# Minibinder substitutions against a Micrococcales phosphoglycerate mutase family protein

The surface this minibinder covers is made of helices and an adjoining loop on its target, a phosphoglycerate mutase family protein from Micrococcales. Nonpolar and charged side chains lie close together there.

Target sequence: MEHRRRIRPGRAPRVGHVILVRHAHAGHKANWDRDDGLRPLTARGLVQAESLVRSLTDDEVSAVWSSAAVRCRQTVEPLAAARGVAVQDQALLAVDGGVDELMTWILGNASAPWALCTHGEVLHTLLDAGRSSGRIDAPARATEKGAAWRVRPREDGSLTFEYLPPLKFR

Starting binder, 85 residues: MTLDEHRARVNAPGLTAAEAKEAGRALKAEVERMRAAAGGRHPSFFRLADILLRKVLETPNDWITVDQLRETLQLLVELMFEVSR

All structures and binding effects described here are computed, and none has been tested by experiment. Each trial modifies the incumbent, the best design so far, and is compared with it. The first incumbent is the starting binder, which cannot be placed on the target with confidence.

## 1. S44K

The S44K variant is predicted to bind the target more weakly than the incumbent. On binder helix 3, the small hydroxyl side chain of Ser44 gives way to a long, positively charged one. Neither design has a reliable position on the target, so contacts cannot explain the difference. The binder keeps Ser44.

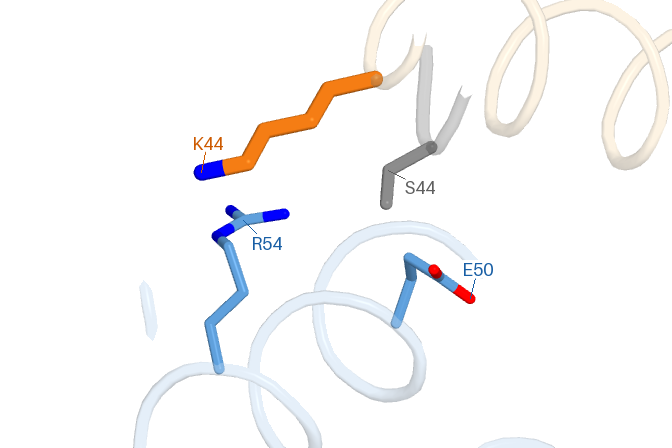
S44K near target Glu50 and Arg54, with the old side chain in gray, the new one in orange and target residues in blue. In every panel, a dashed line is a polar contact in that particular model; only those that persist from model to model count as bonds in the text.

## 2. R47H

With R47H, the binder is expected to be a looser partner for the target. Histidine is shorter than the arginine it replaces on helix 3 and is mostly uncharged. Lost reach or charge may matter, though neither model is certain enough to show it. Binder Arg47 stays.

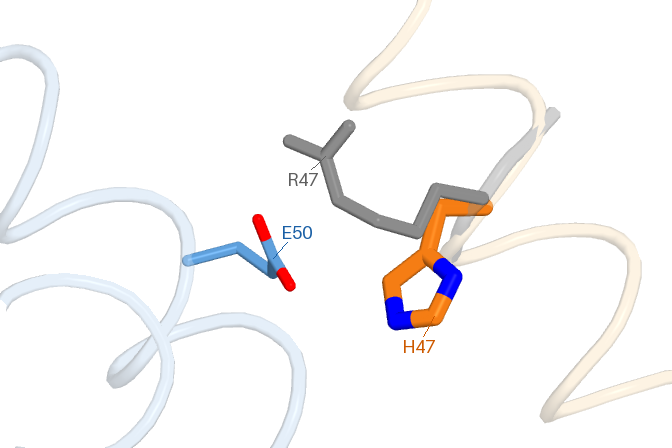
R47H beside target Glu50.

## 3. L48Y and L79M

After L48Y and L79M, modeled binding deteriorates. The binder gains a bulky aromatic ring on helix 3 and a flexible methionine on helix 4. Its placement remains uncertain, and the effects of the substitutions cannot be separated. Both are dropped.

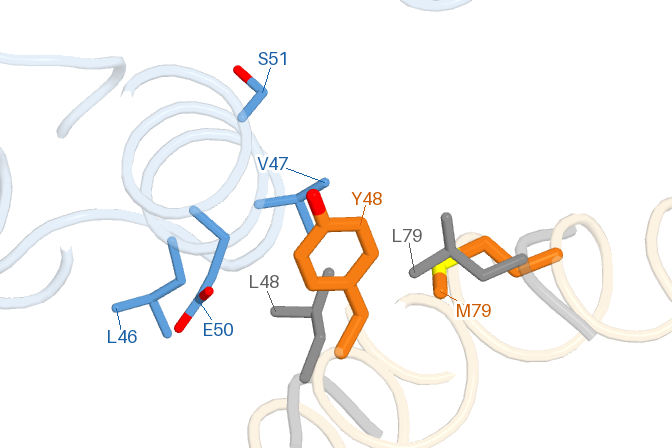
L48Y and L79M with target Leu46, Val47, Glu50 and Ser51.

## 4. L48K and L75I

Together, L48K and L75I strengthen predicted binding, and the binder now takes a well-defined position. Binder Lys48, on helix 3, lies against target Val47 and Glu50 and hydrogen-bonds to target Ser51, although it also comes near the like charge of target Arg54. Binder Ile75, on helix 4, rests against target Ala43, Arg44 and Phe169.

Either the polar contact of the lysine or the fit of the branched isoleucine could help, and this trial isolates neither. Both pass into the new incumbent.

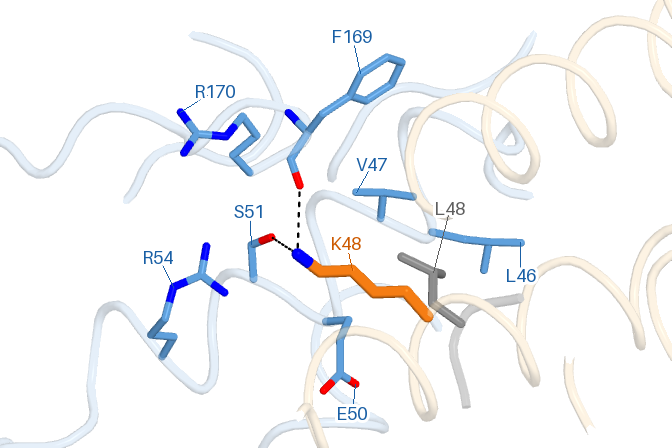
L48K among target Leu46, Val47, Glu50, Ser51 and Arg54.

## 5. E71D and T72L

The variant with E71D and T72L shows greatly reduced binding in the model. On helix 4 of the incumbent, Glu71 just grazes target Arg44, and Thr72 sits against target Ala43. Aspartate shortens the reach of the acid, while leucine adds bulk where there may be little room. The variant has no dependable placement to check either idea against, and it is set aside.

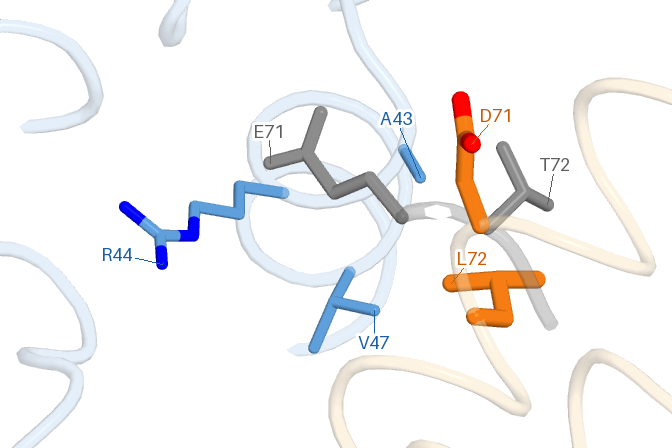
E71D and T72L with target Ala43, Arg44 and Val47.

## 6. K55G

Predicted affinity after K55G is sharply reduced. Binder Lys55, on helix 3, hydrogen-bonds to the backbone of target Leu41 and lies along target Leu46. Lysine suits such a spot because it carries a hydrogen-bond donor at the end of a nonpolar stem. Glycine removes both features and tends to destabilize helices, which may be why the modeled complex loses definition. The binder keeps Lys55.

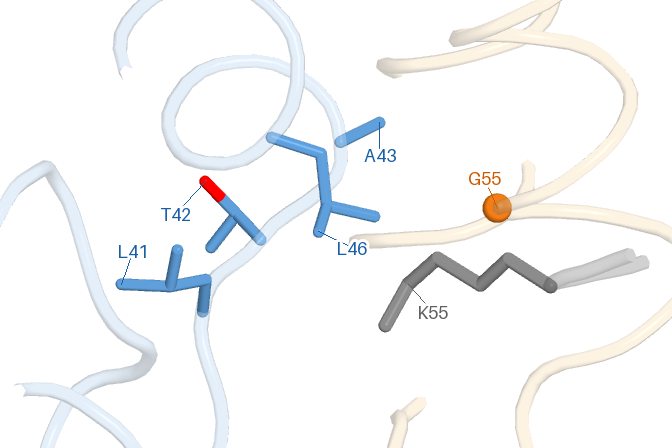
K55G with target Leu41, Thr42, Ala43 and Leu46.

## 7. K48V and I75L

With K48V and I75L, computed binding is weaker than the incumbent's. Valine cannot make the hydrogen bond from binder Lys48 to target Ser51, and has less reach toward target Val47 and Glu50. Restoring leucine at binder position 75 changes the shape presented to target Ala43, Arg44 and Phe169. The variant's position is uncertain, and either substitution could be responsible. Neither is kept.

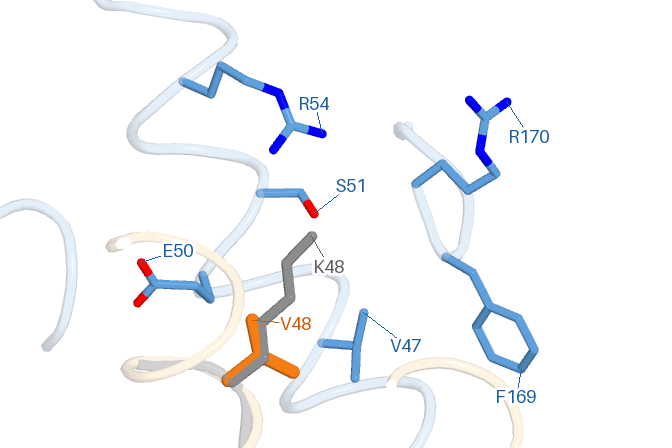
K48V overlaid on the earlier design's pose, near target Val47, Glu50, Ser51 and Arg54.

## 8. D62Y

Introducing D62Y is predicted to make the binder a far looser partner. Asp62 sits in a binder loop, where it forms a salt bridge and a backbone hydrogen bond with target Arg34. Tyrosine puts a large neutral ring in place of the negative charge, ruling out the salt bridge, and no clear binding arrangement emerges. The incumbent stands.

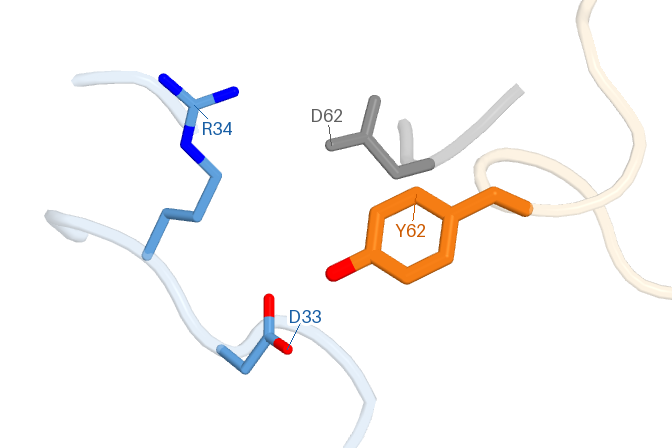
D62Y beside target Asp33 and Arg34.

## 9. K55M and E71D

Modeled binding declines after K55M and E71D. Methionine could plausibly cover target Leu46 as binder Lys55 does, but its side chain cannot donate a hydrogen bond to the backbone of target Leu41. The shorter binder Asp71 may also fall out of range of target Arg44. With paired changes and no trustworthy placement, the cause stays open, and both are discarded.

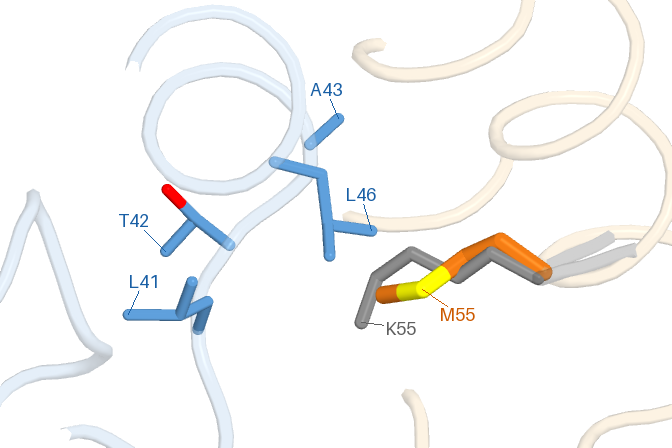
K55M overlaid on the earlier design's pose, with target Leu41, Thr42, Ala43 and Leu46.

## 10. D62S

D62S weakens predicted binding and leaves the binder's position unresolved. Serine is small and polar, but it cannot replace the salt bridge from binder Asp62 to target Arg34. Since both a small and a large neutral residue do worse here, the charge probably matters, and the bulk of tyrosine may account for its greater cost. Binder Asp62 stays.

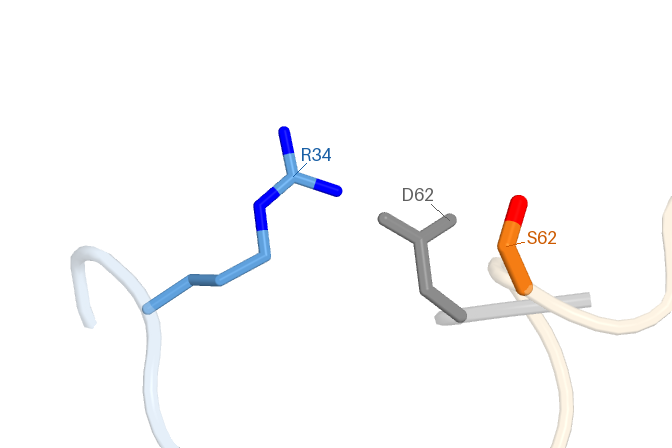
D62S beside target Arg34.

## 11. E71L and I75M

The variant carrying E71L and I75M shows much lower predicted binding. Leucine removes the binder's negative charge near target Arg44. Methionine replaces the compact binder Ile75, which meets target Ala43, Arg44 and Phe169, with a longer and more flexible chain. Charge, shape or both may be at work, but the new complex is too uncertain to tell. The incumbent is unchanged.

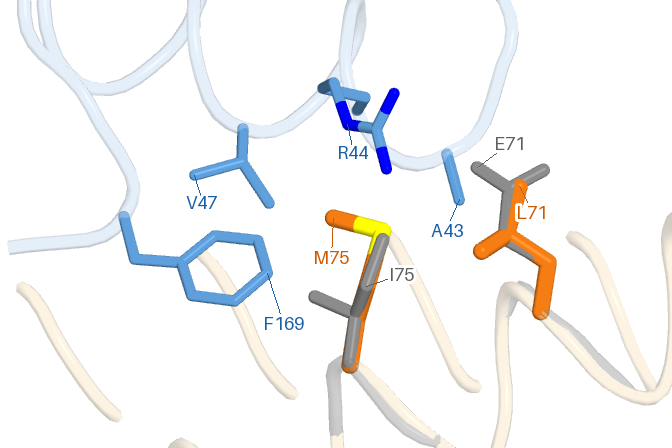
E71L and I75M overlaid on the earlier design's pose, with target Ala43, Arg44, Val47 and Phe169.

## 12. I51A

Predicted affinity after I51A is greatly improved. Binder Ile51, on helix 3, presses against target Leu46, whereas alanine only brushes it. A hydrogen bond from binder Ser44 to target Arg54 also disappears, so the contacts alone do not explain the gain.

One possibility is that isoleucine crowds target Leu46 and the smaller residue lets the helix settle more comfortably. Alanine also favors helix formation. I51A is carried forward.

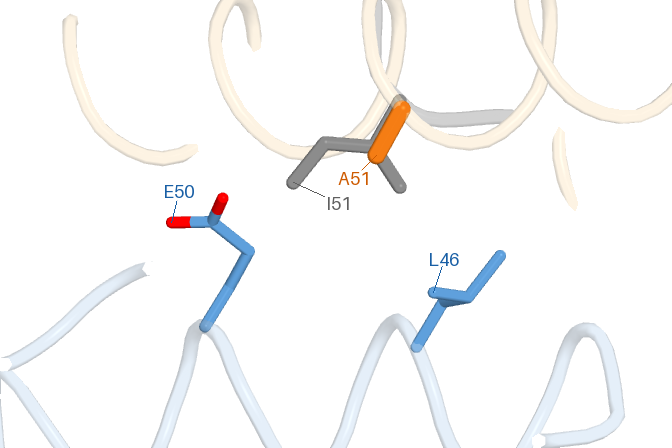
I51A with target Leu46 and Glu50.

## 13. T72A

The T72A variant is computed to bind more strongly than the incumbent. Binder Thr72 rests on target Ala43, and alanine keeps only a light touch there, while neighboring binder Glu71 gains contact with that same target residue. Trimming the side chain may let helix 4 seat better on the target. T72A joins the incumbent.

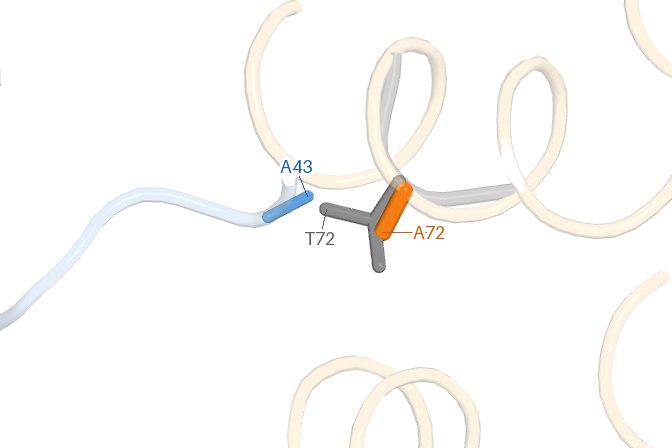
T72A beside target Ala43.

## 14. K48I and A72F

With K48I and A72F built in, the binder is expected to hold the target far more loosely. Isoleucine branches close to the backbone and may fit poorly where binder Lys48 lies across target Val47 and Glu50. Phenylalanine puts a large ring where binder Ala72 faces target Ala43.

Crowding at binder position 72 would agree with the leucine and alanine trials, but the substitution is not isolated here and the variant cannot be reliably placed. Both changes are dropped.

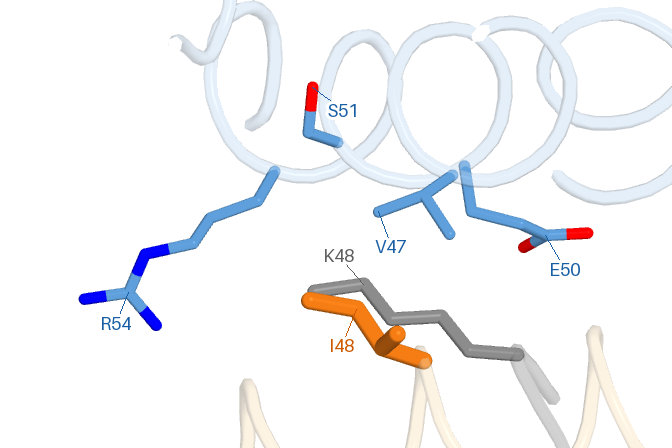
K48I with target Val47, Glu50, Ser51 and Arg54.

## 15. K48L and L79V

After K48L and L79V, modeled binding improves greatly. Binder Leu48 keeps the lysine's contacts with target Val47 and Glu50 and also reaches target Leu46. On helix 4, binder Leu79 only skims target Val47 and Arg170, and valine makes no consistent contact. Elsewhere, binder Ser44 now touches and hydrogen-bonds to target Glu50, and binder Ala51 settles onto target Leu46. Binder Leu52 loses its contact with target Val47, as does binder Trp63 with target Leu38.

Leucine plausibly suits this nonpolar patch, but the valine may contribute indirectly. The starting binder also has Leu48, so that residue is not enough by itself. Both substitutions are carried forward.

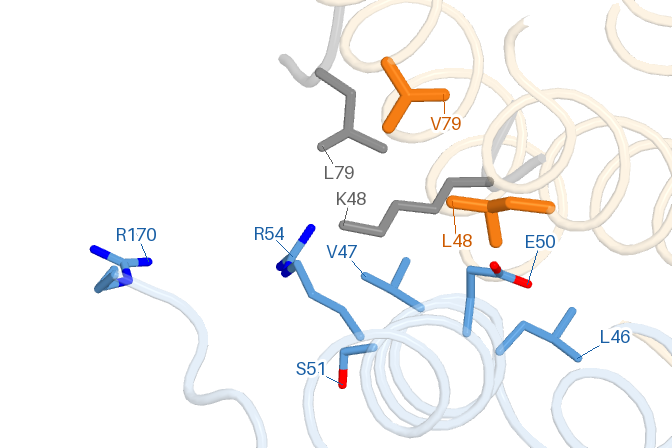
K48L and L79V with target Leu46, Val47, Glu50, Ser51, Arg54 and Arg170.

## 16. R47H and W63D

R47H and W63D together weaken predicted binding severely. Binder Arg47 forms a salt bridge with target Glu50 and lies against both it and target Pro78. In the binder loop, Trp63 leans on target Trp32 and Arg34. Histidine is unlikely to preserve the salt bridge, and aspartate lacks the broad face of tryptophan. The variant has no settled position, either loss could contribute, and the incumbent stands.

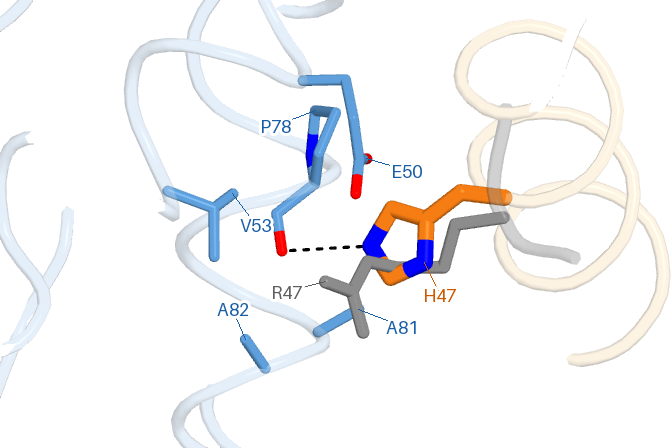
R47H with target Glu50, Val53, Pro78, Ala81 and Ala82.

## 17. R47V and L48R

The variant with R47V and L48R shows far weaker binding in the model. Valine removes the charge and reach that binder Arg47 offers target Glu50 and Pro78. Arginine at binder position 48 brings a charge to where leucine meets target Leu46 and Val47. Shifting the arginine along the helix does not appear to compensate, although the uncertain complex cannot show which change costs more. Neither is kept.

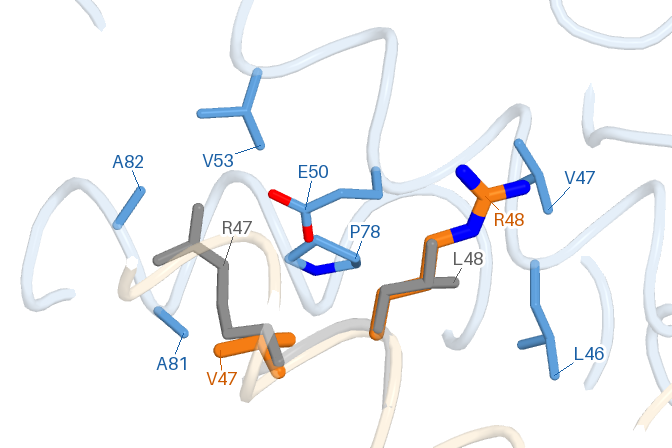
R47V and L48R overlaid on the earlier design's pose, near target Leu46, Val47, Glu50 and Pro78.

## 18. W63D

Expected affinity after W63D alone is greatly reduced, and the binder's placement becomes unclear. An acid might seem a good match for target Arg34, but the ring of binder Trp63 offers a wide surface to both that arginine and target Trp32. Losing this packing is the likely cause. The substitution is costly even with binder Arg47 intact, and Trp63 stays.

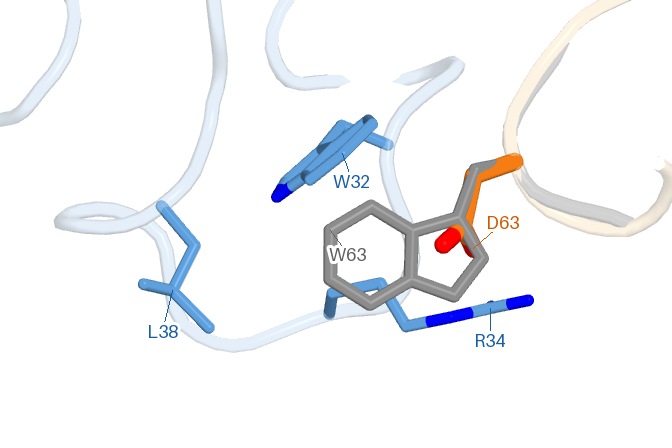
W63D overlaid on the earlier design's pose, with target Trp32, Arg34 and Leu38.

## The final design

The best design overall is the incumbent from trial 15: MTLDEHRARVNAPGLTAAEAKEAGRALKAEVERMRAAAGGRHPSFFRLADALLRKVLETPNDWITVDQLREALQILVEVMFEVSR

It differs from the start by I51A, T72A, L75I and L79V, with position 48 back at leucine. Its predicted binding is far better than that of the start, and its interface is modeled with confidence.

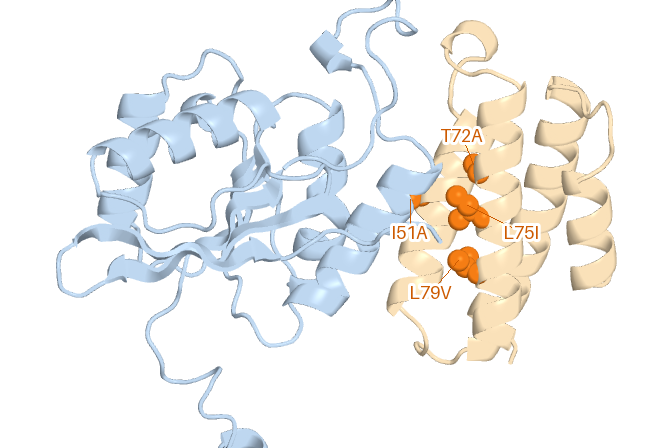
The whole final complex, with the target in pale blue, the binder in pale orange and side chains that differ from the start as orange spheres.

## What the target wants from a binder

The predictions favor a nonpolar center over target Ala43, Leu46 and Val47, supplied by binder Leu48, Ala51, Leu52 and Ile75. The clearest gains come from small side chains at binder positions 51 and 72, where alanine improves modeled binding as a single substitution. Support for binder Leu48, Ile75 and Val79 comes only from paired changes, and Leu52 is never varied.

Around that center, the models favor matched polar groups. Binder Ser44 offers a small hydrogen-bonding side chain to target Glu50, and binder Arg47 offers it a long positive one. Binder Lys55 reaches the backbone of target Leu41, and binder Glu71 forms a salt bridge with target Arg44 in the final complex. The binder loop does best with an acid at 62 for target Arg34 and a large aromatic ring at 63 for target Trp32 and Arg34.

The predictions argue against removing the binder's charges at 47, 55 and 62, placing lysine at 44, or trading the ring at 63 for a small acid. They also disfavor bulk at 51 and 72, where a larger side chain can touch more of the target and still give weaker predicted binding.